# Reshaping a minibinder against a bacterial DUF465 protein

A glutamate on the target's helical surface gathers tyrosine, arginine and lysine side chains from the first helix of an 88-residue minibinder. That target is a bacterial DUF465 domain-containing protein. Every complex here is modeled, and every binding outcome is a prediction drawn from those models, not a measurement.

Target sequence: MLTPRDHLLTNHEEFRRLAQEHTQYSQRLEVLTQKRYLSEDEKLEEVRLKKLKLRLKDQMESIERQFRQQYGVNVA

Starting binder: SRFARRAFRRIRQLIRYLRRKVRRRAISPRAARALIRKLLRLRRAIRAGRSRRVILQTLENLILLIDYDIDDDYPSEEEAAEAAEAQQ

A model of the two together, with the target as the first chain:
Amino acid sequence: MLTPRDHLLTNHEEFRRLAQEHTQYSQRLEVLTQKRYLSEDEKLEEVRLKKLKLRLKDQMESIERQFRQQYGVNVA
Amino acid sequence: SRFARRAFRRIRQLIRYLRRKVRRRAISPRAARALIRKLLRLRRAIRAGRSRRVILQTLENLILLIDYDIDDDYPSEEEAAEAAEAQQ
């Protein structure tokens, strides 16, 4: 049985686009978090990436909430 | 086949990634186990000869779902403040 997220990943173009960007930032962040040494610029980039991921997650959660409301209330 | 070997390698990499995220408390062990079960089902589908298109689509969807389900480290107010202090 598909969850709302599974449905949106398959059928909602903007949600899928946001998920793809979120994954790209996770991959960049993973490279930084595995380094033994971070320069000051890299520390700032790490914080920036975390903020961008948070923003994308909030947008995706907003879409998910709207989807649940439409599905749950049988909008007439 | 070369496709199957690449796909198995990618699945192993994702399982290691999930285990690392459990250690860093970015995802619960229960949620990680559920995702690992999905990855192992995909591995069985590869061995059973499912089409390359279906396998690749399933793998991409799992990658996106994994990163969405991870409760990643987001900047704390303290992390932001420490970075600003270090700039002075």
């Amino acid at each position: 049985m598909l969850t709302p997220r599974d449905h949106l990943l398959t059928n909602h173009e903007e949600f899928r686009r946001l998920a793809q960007e979120h994954t790209q930032y996770s991959q960049r962040l993973e490279v930084l978090t595995q380094k033994r040494y971070l320069s000051e610029d890299e520390k700032l980039e790490e914080v920036r990436l975390k903020k961008l991921k948070l923003r994308l997650k909030d947008q995706m959660e907003s879409i998910e909430r709207q989807f649940r409301q439409q599905y749950g209330v049988n909008v007439a | 086949s070369r496709f199957a070997r690449r796909a198995f390698r990618r699945i192993r990499q994702l399982i290691r990634y999930l285990r690392r995220k459990v250690r860093r408390r970015a995802i619960s062990p229960r949620a990680a186990r559920a995702l690992i079960r999905k990855l192992l089902r995909l591995r069985r589908a590869i061995r059973a000869g499912r089409s390359r298109r279906v396998i690749l689509q399933t793998l991409e969807n799992l990658i996106l779902l994994i990163d969405y389900d991870i409760d990643d480290d987001y900047p704390s107010e303290e992390e932001a403040a420490e970075a600003a202090e270090a700039q002075q």

Each trial makes its swaps in the current lead, the best binder so far.

## The third helix and its neighbors

The first trial pairs Arg10→Ile with Asn61→Asp. Binder Arg10 has no steady target contact, while Asn61 hydrogen-bonds to target Arg16. Predicted affinity decreases sharply. No reliable pose emerges, and this trial cannot separate the two swaps.

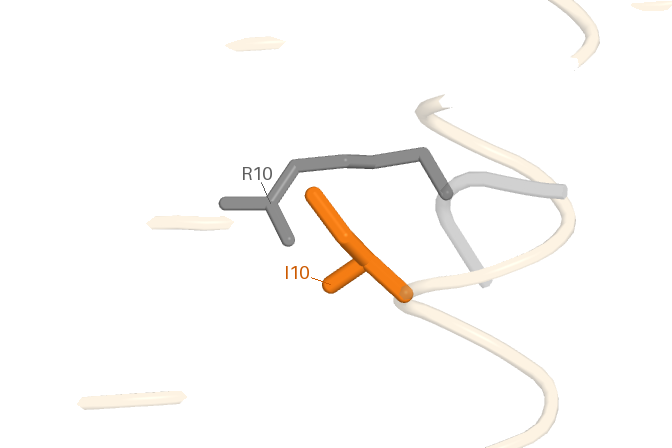
Arg10→Ile, with the old side chain gray and the new one orange; target residues, blue in these close-ups, are too distant to appear. Only one of the repeated predictions is pictured each time, with dashes for its possible hydrogen bonds; the text goes by what most predictions agree on, which may be fewer bonds.

Next, Asn61→Asp alone alters that hydrogen bond to target Arg16. The variant is a far poorer predicted binder, again without a dependable pose. Aspartate might seem to suit an arginine, but binder Glu60 already pairs with it, and another negative charge may crowd the spot.

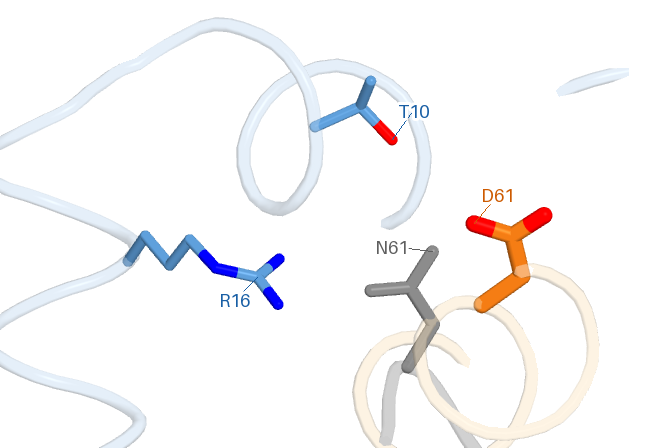
Asn61→Asp beside target Thr10 and Arg16.

Tyr17→Arg comes with Leu64→Asn. Binder Tyr17 rests against target Glu30, and Leu64 nestles among target Leu9, Arg16, Ala19, Gln20 and Thr23. By the model, this design is much less likely to bind. Its placement is uncertain; a polar amide may be a poor substitute for the enclosed leucine, though either swap could contribute.

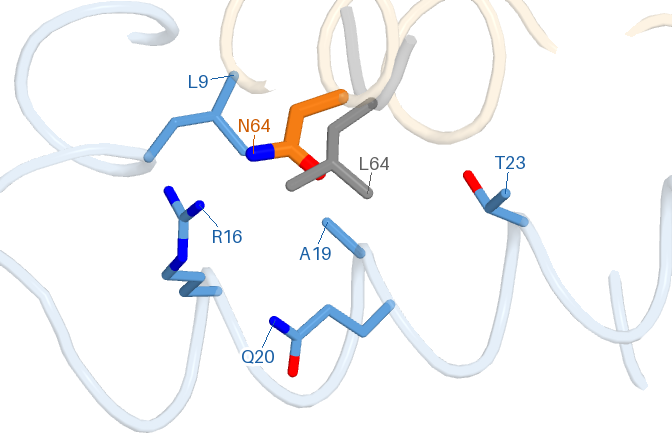
Leu64→Asn among target Leu9, Arg16, Ala19, Gln20 and Thr23.

Asn61→Asp returns alongside Asp67→Gln. Besides the Asn61 bond to target Arg16, this affects Asp67, which hydrogen-bonds to target Thr23 and lies against it and Ser26. The pair is far inferior by the score. No convincing pose forms, but Asp61 does that alone, so little is learned about glutamine.

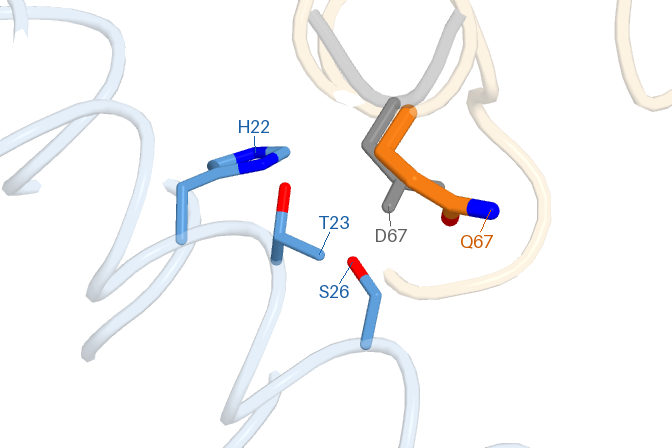
Asp67→Gln near target His22, Thr23 and Ser26.

Tyr68→Asp replaces a ring that contacts target Arg5, Lys57 and Met60, in a residue that also hydrogen-bonds to Glu64 and, through backbone, to Lys57. Predicted affinity falls steeply. The model cannot place the binder reliably, plausibly because a short carboxylate neither covers that surface nor reproduces the bond to Glu64.

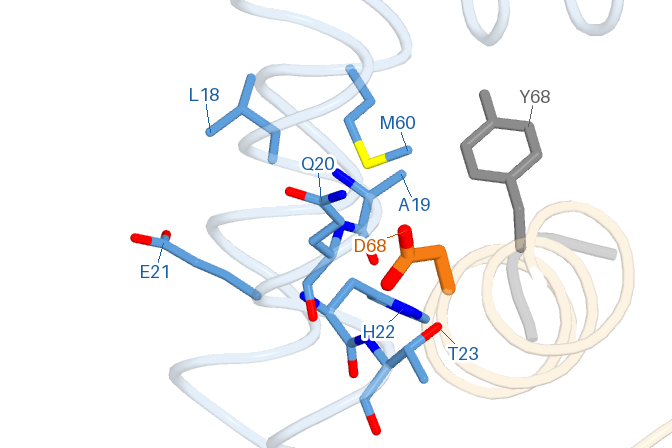
Asp68 from the Tyr68→Asp swap, shown with target residues including Ala19, His22, Thr23 and Met60.

Gln13→Arg is combined with Asp69→Ala. Binder Gln13 has no steady contact, and Asp69 forms a salt bridge with target Arg5. The result is a better predicted binder, and both swaps enter the current lead. Arg13 makes no lasting contact and Ala69 only grazes target Lys57, but binder Tyr68 gains contact with target Glu61, and Ile70 gains a backbone hydrogen bond to Lys57. Losing a charge may let this acidic stretch settle differently, although neither swap can be credited separately.

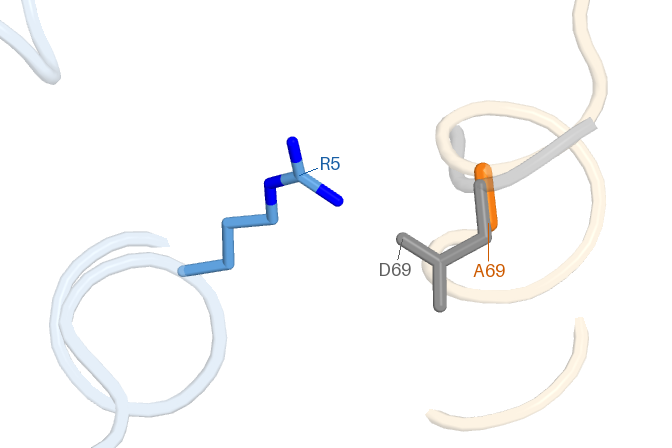
Asp69→Ala beside target Arg5.

## The flanking charges and the loop

Glu60→His accompanies Tyr74→Ile. Binder Glu60 forms a salt bridge with target Arg16 and a hydrogen bond with Gln20; Tyr74, in the loop, leans on target Leu54. Predicted affinity decreases. His60 merely brushes Gln20 and Ile74 has no steady partner, so either loss could be responsible.

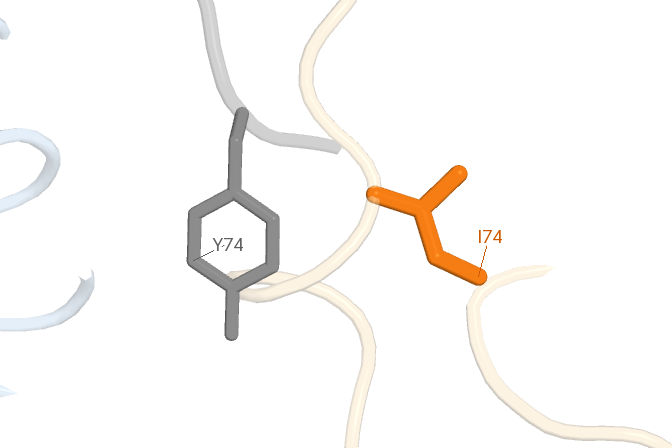
Tyr74→Ile, with no target residue near enough to draw.

Arg20→Glu and Lys21→Tyr replace the binder's salt-bridge partners for target Glu30. This variant is much less likely to bind, by the model. Glu20 finds no partner, Tyr21 hardly reaches Glu30, and binder Tyr17 loses its contact there. Binder Asp67 gains hydrogen bonds to target His22 and Ser26, which apparently cannot offset the lost charge pairing.

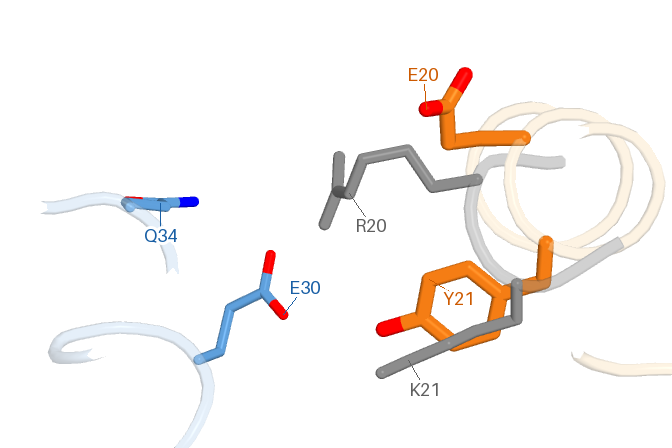
Arg20→Glu and Lys21→Tyr near target Glu30 and Gln34.

Pro75→Leu changes a loop residue that sits against target Lys50. Predicted affinity stays about the same, and the current lead keeps proline. Leucine reaches target Val47 and Lys51 as well, but binder Asp72 comes close to the like-charged target Glu30. The effects may cancel.

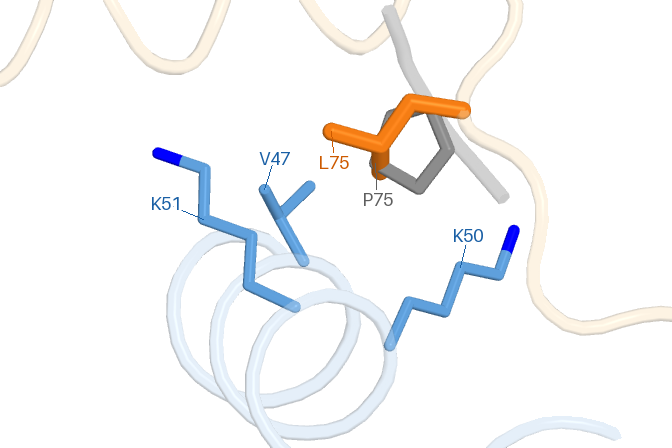
Pro75→Leu against target Val47, Lys50 and Lys51.

## The first helix and the central contacts

Arg24→Ser shortens a binder side chain that only skims target Thr33. By the score, the variant is inferior. Serine makes no steady contact, and the Tyr68 contact with target Glu61 and the Ile70 bond to target Lys57 disappear. Arginine's charge may help near target Glu30, but the local contacts do not explain those distant changes.

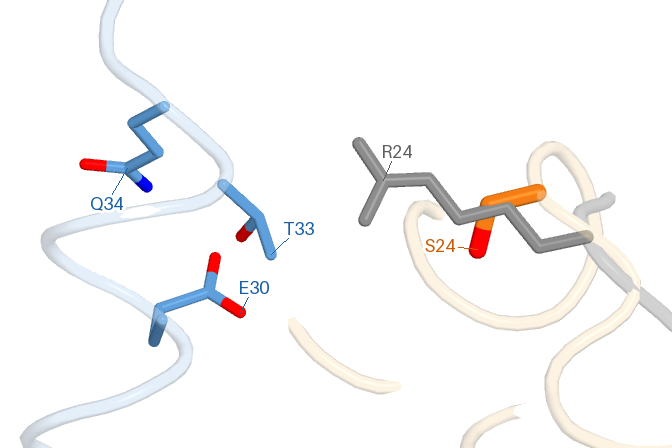
Arg24→Ser near target Glu30, Thr33 and Gln34.

Arg24→Lys is then paired with Asp67→Leu, altering the light touch on target Thr33 and the contacts with target Thr23 and Ser26. Predicted affinity drops greatly, leaving no trustworthy pose. Lysine preserves charge while leucine cannot make side-chain hydrogen bonds, so position 67 is the likelier cause, though it is not isolated.

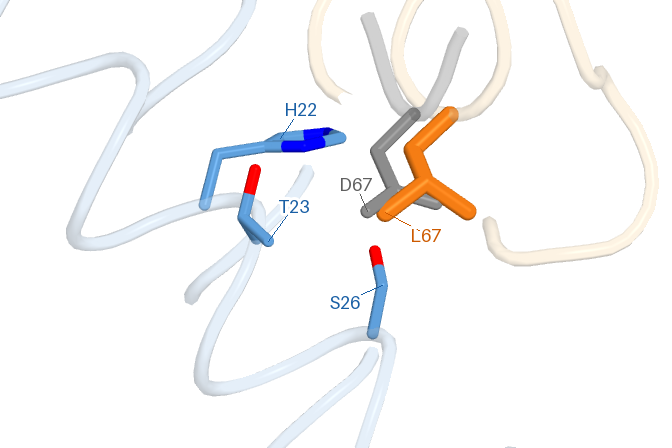
Asp67→Leu near target His22, Thr23 and Ser26.

Tyr17→Arg, by itself, exchanges the ring resting on target Glu30 for a positive charge. It gives a poorer predicted binder. Arg17 does form a salt bridge with Glu30, but binder Leu65, Tyr68 and Ile70 lose contacts with target Arg5, Glu61 and Lys57, respectively. With binder Arg20 and Lys21 already there, extra charge may be worth less than the ring's fit.

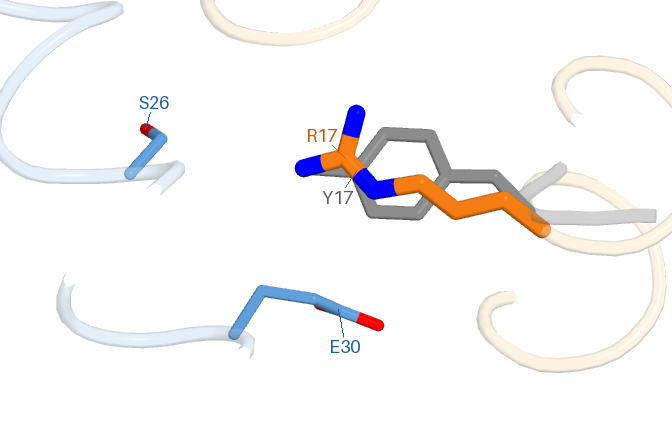
Tyr17→Arg beside target Ser26 and Glu30.

Leu64→Ser comes with Ile70→Glu. The leucine fills the patch around target Leu9 and Ala19, while the isoleucine has its backbone bond to target Lys57. The model finds binding far less likely and offers no secure pose. Serine probably leaves the patch underfilled, although the added charge at position 70 may also matter.

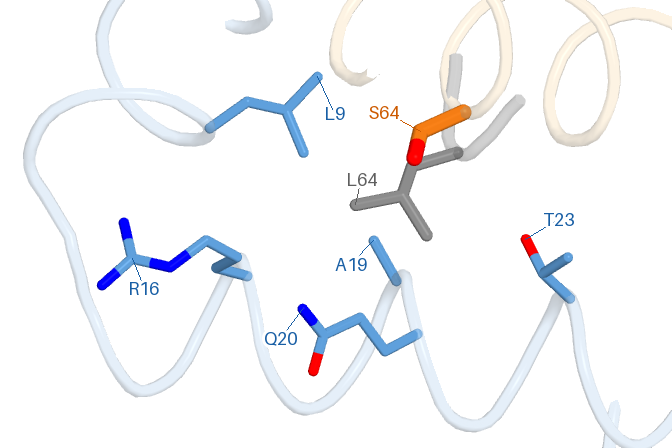
Leu64→Ser among target Leu9, Arg16, Ala19, Gln20 and Thr23.

Arg10→Ile is tried alone, at a binder position without steady target contact. Predicted affinity increases, and the swap joins the current lead. Ile10 also stays clear of the target, while binder Asp67 trades packing on target Ser26 for packing and hydrogen bonding with His22 and a bond to the Thr23 backbone. The benefit seems indirect, perhaps through the binder's own helix packing. It also fits Asp61 being the liability in the first trial.

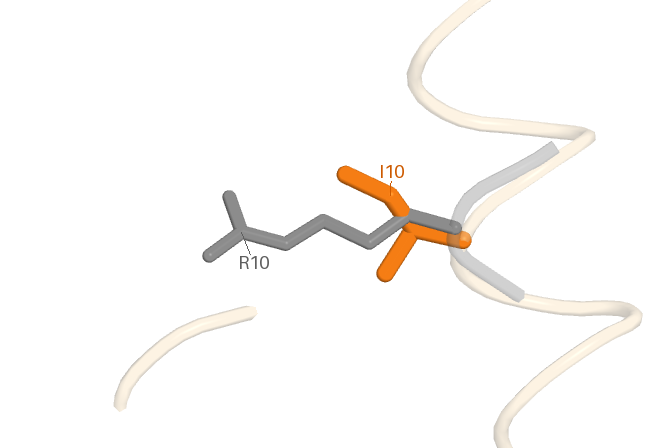
Arg10→Ile, with no target residue within drawing range.

Phe8→Leu is combined with Leu64→Asn. Binder Phe8 has no steady target contact, whereas Leu64 still occupies its patch beside target Ala19. This design is far inferior by the score. With no reliable pose to inspect, suspicion falls on position 64, which recurs in earlier large losses.

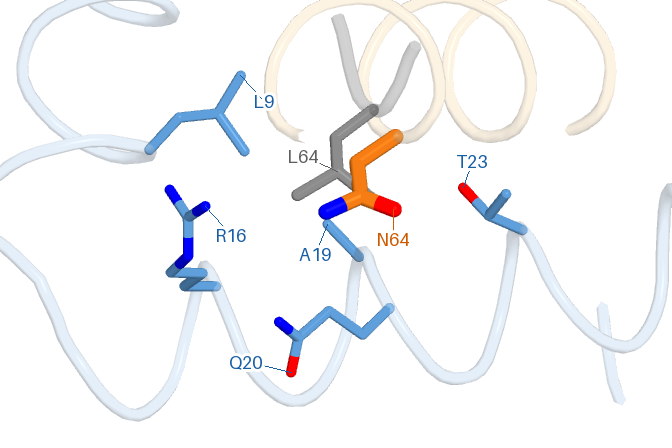
Leu64→Asn with target Leu9, Arg16, Ala19, Gln20 and Thr23.

Leu64→Asn alone tests the contacts with target Leu9, Arg16, Ala19, Gln20 and Thr23. Predicted affinity decreases sharply, and no dependable pose remains. This swap is therefore sufficient for the loss. Together with the serine variant, it suggests that the patch needs nonpolar bulk.

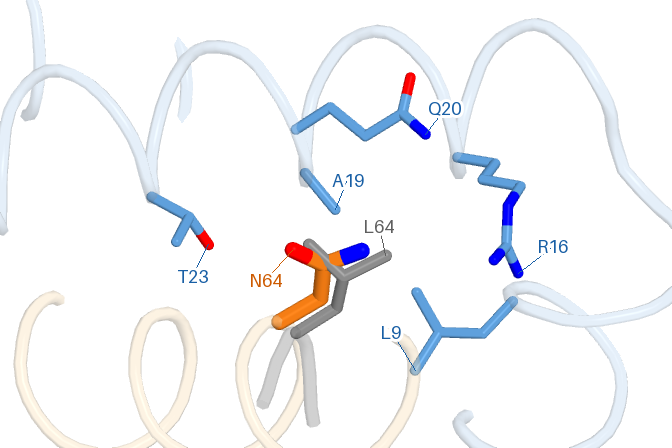
Leu64→Asn surrounded by target Leu9, Arg16, Ala19, Gln20 and Thr23.

## The interface as a whole

The best design carries Arg10→Ile, Gln13→Arg and Asp69→Ala. It is a far better predicted binder than the start, with a confidently modeled interface.

Final binder: SRFARRAFRIIRRLIRYLRRKVRRRAISPRAARALIRKLLRLRRAIRAGRSRRVILQTLENLILLIDYAIDDDYPSEEEAAEAAEAQQ

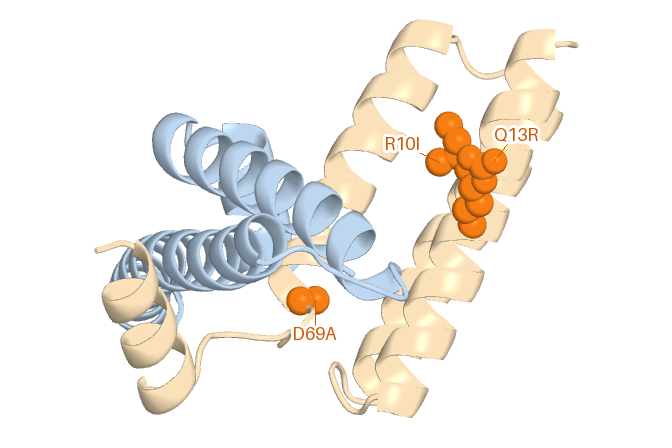
The final complex, with the target pale blue, the binder pale orange and side chains that differ from the start as orange spheres.

The predictions favor a third helix anchored by nonpolar Leu64, against target Leu9 and Ala19, and aromatic Tyr68, against target Arg5, Phe15, Lys57, Met60 and Glu61. Neutral Asn61 suits target Arg16. Paired swaps also support, less firmly, acidic Glu60 at that arginine and polar Asp67 at target His22, Thr23 and Ser26.

Around target Glu30, the models prefer positive charge at binder positions 20 and 21, tyrosine over arginine at 17, and arginine over serine at 24. In the loop, binder Tyr74 lies against target Lys53, Leu54 and Lys57, while position 75 accepts proline or leucine.

The predictions argue against small polar residues at 64 and aspartate at 61 or 68. They also caution against judging by salt bridges alone: the favored design gives one up, and its swaps sit at positions that scarcely touch the target, if at all.